Researcher: The target is the ribonuclease VapC from the Bacteroidota/Chlorobiota group: MILLDTHIWLWWLLGDVNLSEKERKVIDQKASTGELAISWVSVWEAEMLERKGRITLNPGFSEWIRAALATRAATLLIADTDVVIAQRELPDSFHTDPADRLIVATSILSGYPLATHDTRIADSGACNIWKP

The starting binder is this nanobody: EVQLLESGGGEVQPGGSLRLSCAASGFTFSKSMMSWYRQAPGKQREWVSTIISTGITGYAESVKGRFTISRDNAKNTLYLQMSSLRAEDTAVYYCARLGFSGSGDDPSDLNVWGQGTLVTVKP

How does it sit on the target?

Modeller: All structures here are predicted, and every binding outcome is computed from them rather than measured. Numbering is sequential along each chain, not by an antibody scheme.

The binder's CDR3 runs along the target loop from R54 to P59, making backbone hydrogen bonds, while its F100 nestles among hydrophobic side chains. In CDR1, M33 touches target L13, L14, A67 and A68, and CDR2 meets a mostly helical surface that includes W12, D28 and T71. The framework contributes Y37, W47, W113 and a salt bridge from R45 to target E63.

Researcher: The first trial is T50Q, at a CDR2 threonine resting on target T71. Is my colleague right that it binds more poorly than the starting design?

Modeller: Yes, predicted binding is far weaker. The complex cannot be placed with confidence, so the new contacts are unknown. A long polar side chain may not fit where the compact threonine sits.

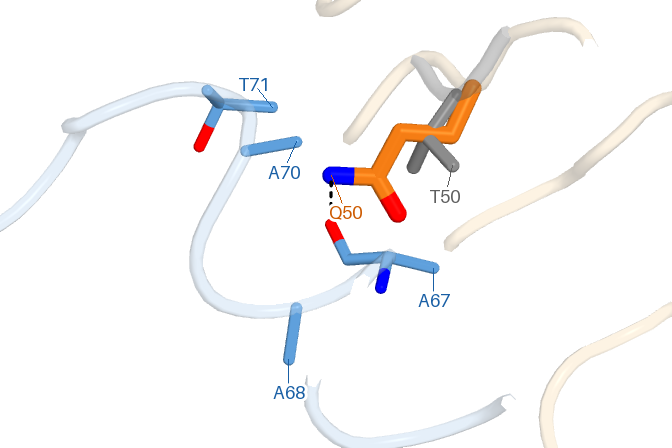
T50Q, with the old side chain in gray, the new one in orange, and target A67, A68, A70 and T71 in blue. Only one of the repeated predictions is pictured each time, with dashes for its possible hydrogen bonds; a bond that most other predictions lack is treated as absent in the text.

Researcher: T50I replaces the same threonine beside target T71. Sort it into one of three bins: stronger binder, weaker binder or no change.

Modeller: Weaker binder, by prediction. Isoleucine touches target A67 as well as T71, but binder M33 loses target A68 and binder S103 loses target R54. Both replacements are larger than threonine, which suggests limited room against this helix. T50 stays.

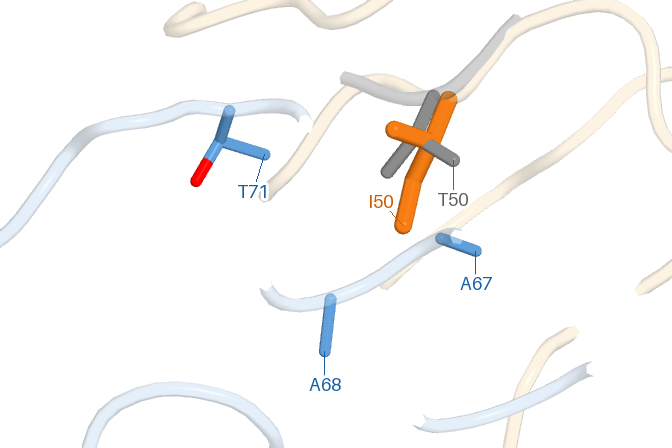
T50I beside target A67, A68 and T71.

Researcher: R97 in CDR3 has a backbone hydrogen bond with target N58. Does binding survive R97Q intact?

Modeller: No, it is predicted to weaken. That bond persists and binder M33 gains target W64, but binder M33, F100 and S103 lose interactions with target L14, W11 and R54, respectively. Arginine may help hold the surrounding loops in position, and it is retained.

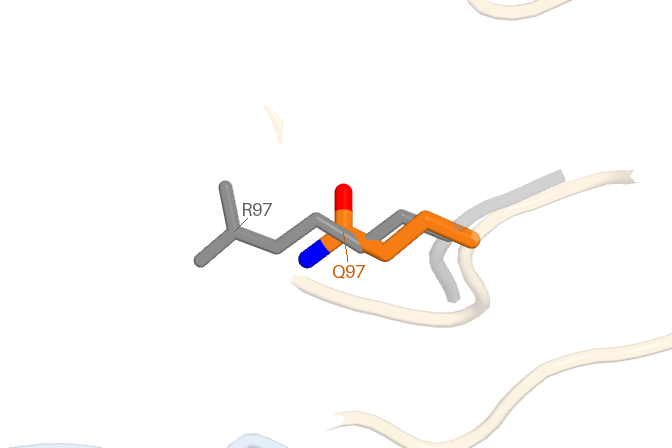
R97Q, with no target residue near enough to draw.

Researcher: Binder G99 pairs backbone to backbone with target N58. State how G99D alters the interaction with the target.

Modeller: The modelled interaction is diminished, so glycine stays. Aspartate keeps the pairing, but binder M33 comes off target L14 and binder S103 off target R54. A charged side chain probably sits poorly so near the hydrophobic patch, or CDR3 may need glycine's flexibility.

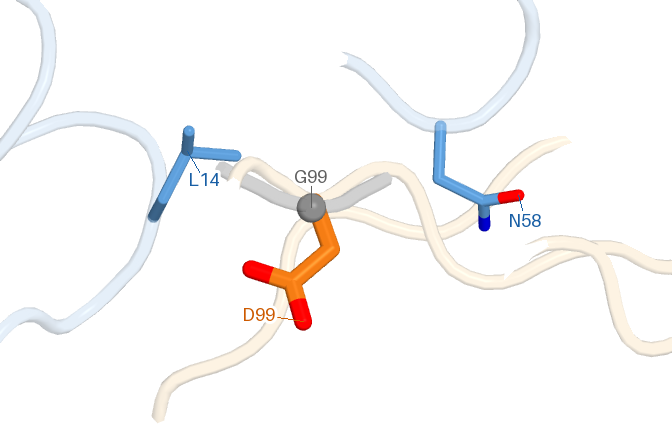
G99D with target L14 and N58.

Researcher: L110 in CDR3 lies against target T56, L57 and N58, with a backbone hydrogen bond to N58. My colleague thinks L110V binds more poorly than the running best. Is that true?

Modeller: Yes, the prediction agrees. Valine makes no lasting contact, and although binder V112 picks up target N58, packing is lost at target R54, P59 and W64. Valine seems too short to reach the target loop, and leucine is kept.

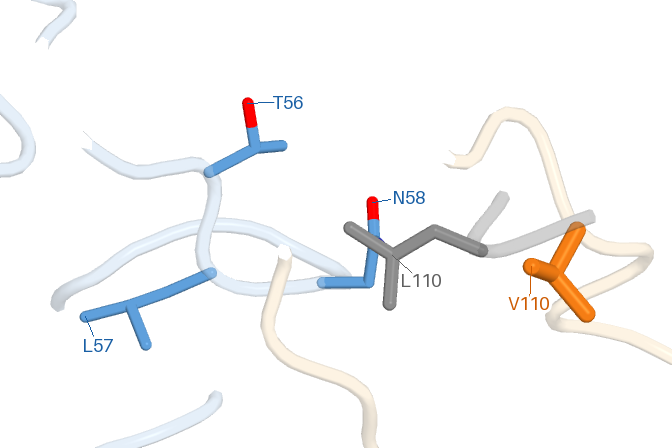
L110V with target T56, L57 and N58.

Researcher: Binder S101 shares a backbone hydrogen bond with target T56. Where does S101T belong: stronger, weaker or no change?

Modeller: No appreciable change in predicted binding. Threonine makes the same bond, plausibly because it involves only main-chain atoms. The starting design remains the running best.

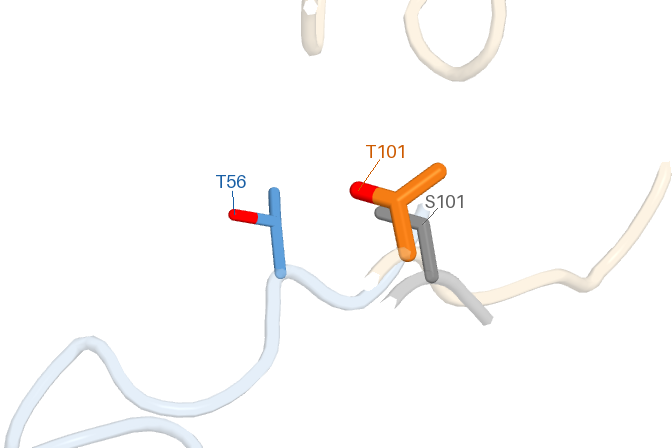
S101T next to target T56.

Researcher: R97K puts lysine at the binder position with a backbone bond to target N58, where glutamine was tried. Does binding come through intact?

Modeller: No, computed binding weakens, and the replacement is dropped. Lysine has no stable contact, binder L110 loses its hydrogen bond to target N58, and binder S103 stops packing against target R54. Positive charge alone appears insufficient; arginine's length or guanidinium group may supply what both lysine and glutamine lack.

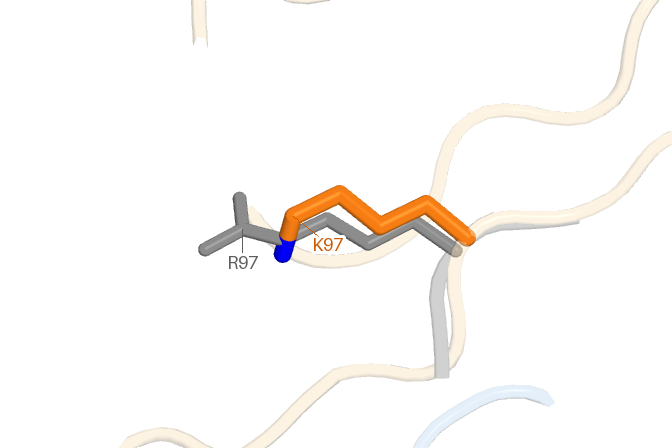
R97K, with no target residue within drawing range.

Researcher: Binder F100 contacts target L10, W11, L14, I55 and L57. How does F100L alter the interaction?

Modeller: It leaves the predicted strength about the same. Leucine reaches only target L14 and I55. Binder I52 gains target L13, while binder S103 and L110 lose target R54 and T56, respectively. A smaller hydrophobic residue apparently suffices, but it is not carried forward.

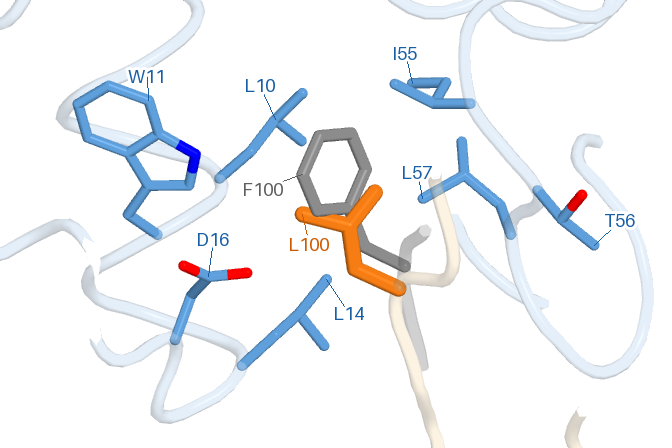
F100L among target L10, W11, L14, I55 and L57.

Researcher: T54 in CDR2 leans on target D28. Is it true, as my colleague thinks, that T54R binds more poorly than the running best?

Modeller: Yes, and the predicted loss is large. Despite the acidic target D28, arginine finds no steady partner. Binder I52 gains target L13 and T71, but binder M33 loses target L14 and binder Y37 loses its packing on target P59 and E63. The bulky side chain may shift the whole nanobody. Threonine stays.

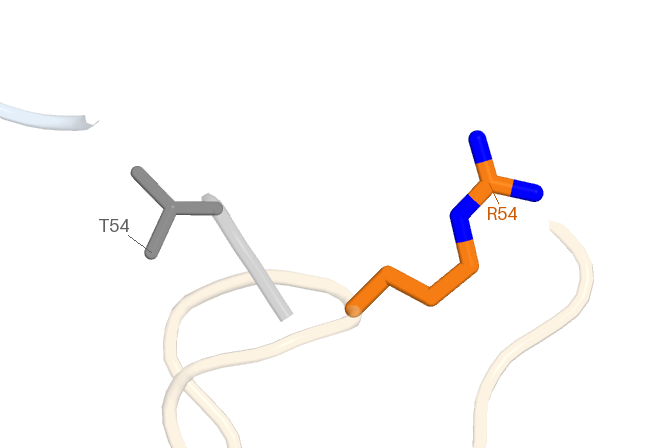
T54R, with the old binder laid onto the new pose and no target residue close enough to draw.

Researcher: K31 in CDR1 has a backbone bond with target G15 and a salt bridge with E21, but lies near the target's positive R24. Is K31Y stronger, weaker or unchanged?

Modeller: Essentially unchanged in the prediction, so it is not adopted. Tyrosine lies against all three target residues and hydrogen-bonds to E21. That packing, with relief from charge repulsion, may offset the lost salt bridge and backbone bond.

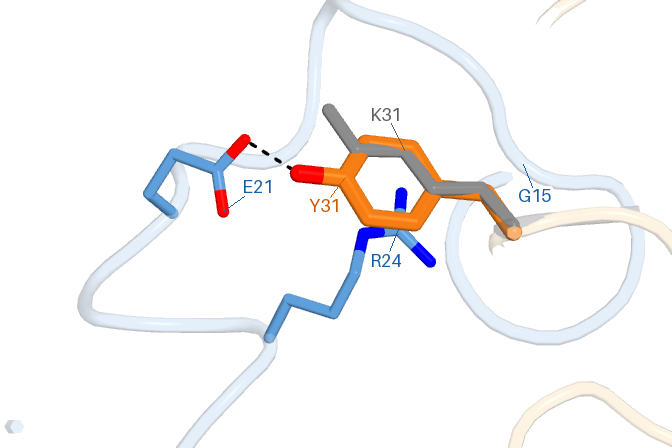
K31Y with target G15, E21 and R24.

Researcher: K31E reverses the charge of that lysine beside target E21 and R24. Does binding survive intact?

Modeller: Yes, modelled binding is comparable, although glutamate only grazes target L14 and G15. With opposite target charges side by side, this position probably contributes little overall. The running best keeps lysine.

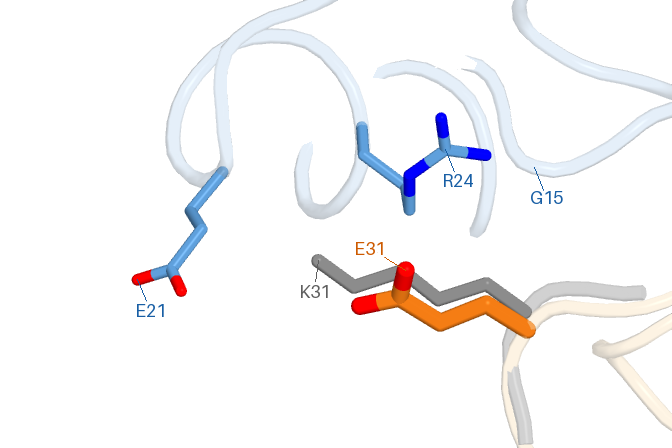
K31E with target G15, E21 and R24.

Researcher: L98 in CDR3 sits against target P59 and W64. State what L98R does to the interaction.

Modeller: The predicted interaction is greatly diminished, and no reliable pose emerges from which to read contacts. A long, charged side chain is probably costly to bury against proline and tryptophan. Leucine remains.

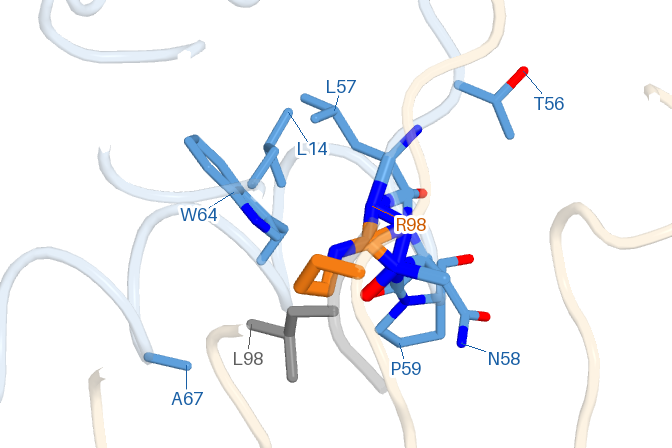
L98R with target residues including N58, P59, W64 and A67.

Researcher: T57 in CDR2 just brushes target T71. My colleague expects T57A to bind more poorly than the running best. Is that so?

Modeller: No, it is predicted to bind more strongly, and it becomes the running best. Alanine still only brushes target T71. Binder L98 and F100 gain backbone hydrogen bonds with target W64 and T56, respectively. Binder M33 trades target L13 and L14 for W64, and binder Y37 loses its hydrogen bond to target E63. The local contact does not explain the gain; the smaller residue may let the binder settle differently.

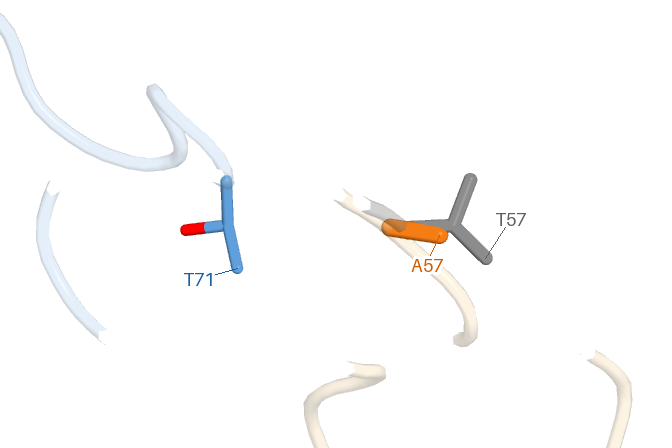
T57A near target T71.

Researcher: With T57A in place, binder L98 has that backbone bond with target W64. Which bin takes L98Y: stronger, weaker or no change?

Modeller: Weaker, as computed, so leucine stays. Tyrosine contacts target N58, P59, W64 and A67, and binder M33 and F100 gain contacts too. However, the salt bridge from binder R45 to target E63 goes, along with binder Y37's contact with target P59 and binder F100's bond to target T56. Like arginine, tyrosine may be too large or polar for this spot.

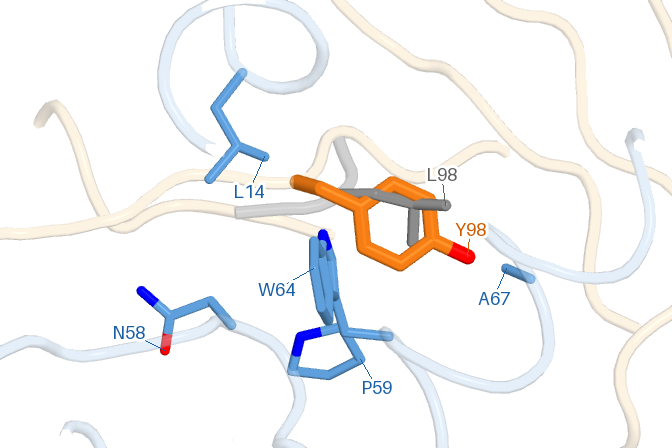
L98Y with target L14, N58, P59, W64 and A67.

Researcher: G104 in CDR3 has no consistent contact with the target. Does the running best's binding survive G104A?

Modeller: Yes, and it is predicted to improve, making T57A/G104A the running best. Alanine has no consistent contact either, but nearby binder G102 gains a backbone hydrogen bond to target T56. Alanine restricts the backbone more than glycine does, so it may steady a useful loop shape.

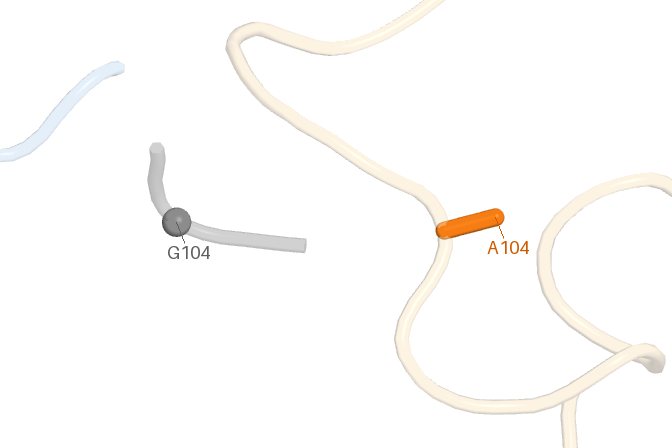
G104A, with the old binder overlaid on the new pose and no target residue near enough to show.

Researcher: In this running best, binder S101 touches target D16 and hydrogen-bonds to it. How does S101T alter the interaction here?

Modeller: It leaves predicted binding about where it is, and serine is kept. Threonine preserves the interactions with target D16 and also reaches L14 and I55. The shared hydroxyl probably does the same job, with the extra methyl adding little.

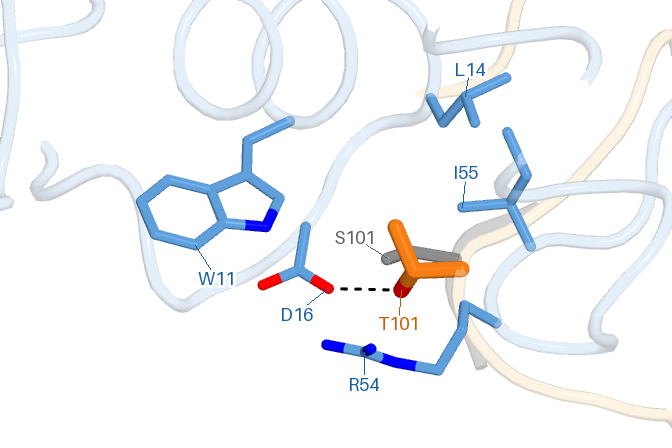
S101T with target W11, L14, D16, R54 and I55.

Researcher: Which design is best overall?

Modeller: T57A/G104A, which has a confidently modelled interface and is predicted to bind far more strongly than the start. Its sequence is: EVQLLESGGGEVQPGGSLRLSCAASGFTFSKSMMSWYRQAPGKQREWVSTIISTGIAGYAESVKGRFTISRDNAKNTLYLQMSSLRAEDTAVYYCARLGFSGSADDPSDLNVWGQGTLVTVKP

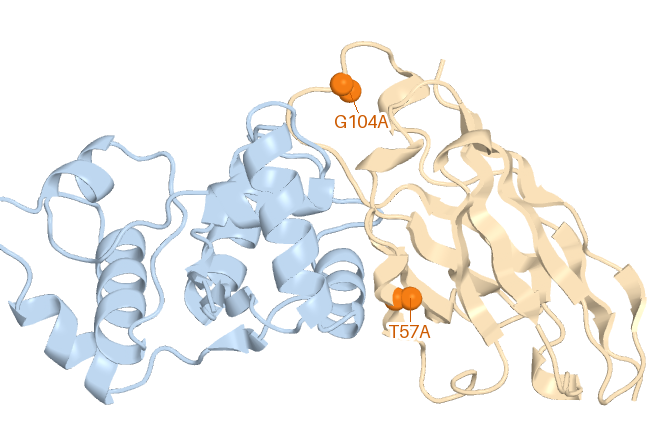
The final complex, with the target in pale blue, the binder in pale orange, and the side chains changed by T57A/G104A as orange spheres.

Researcher: What does this target want from a binder?

Modeller: The predictions favor a CDR3 that offers backbone hydrogen bonds, from F100 and G102 to target T56 and from L98 to target W64, with serine or threonine at 101 for target D16. Binder Y37, V112 and W113 cover target P59, and binder R45 pairs with target E63. Binder M33, W47, T50, I52 and I56 supply largely hydrophobic packing against the helices, though of these only T50 was varied.

They also favor compact threonines at binder positions 50 and 54, arginine at 97, glycine at 99 and leucine at 98. Leucine beats valine at 110 in the starting design, although its contacts are absent from the final one. Position 31 tolerates quite different side chains, and 100 accepts phenylalanine or leucine. The changes to avoid are added bulk at 50, and added bulk or charge at 54, 98 and 99, even when an opposite charge lies nearby. Both predicted gains come from alanines, at 57 and 104, that hardly meet the target and seem to help the rest of the binder fit.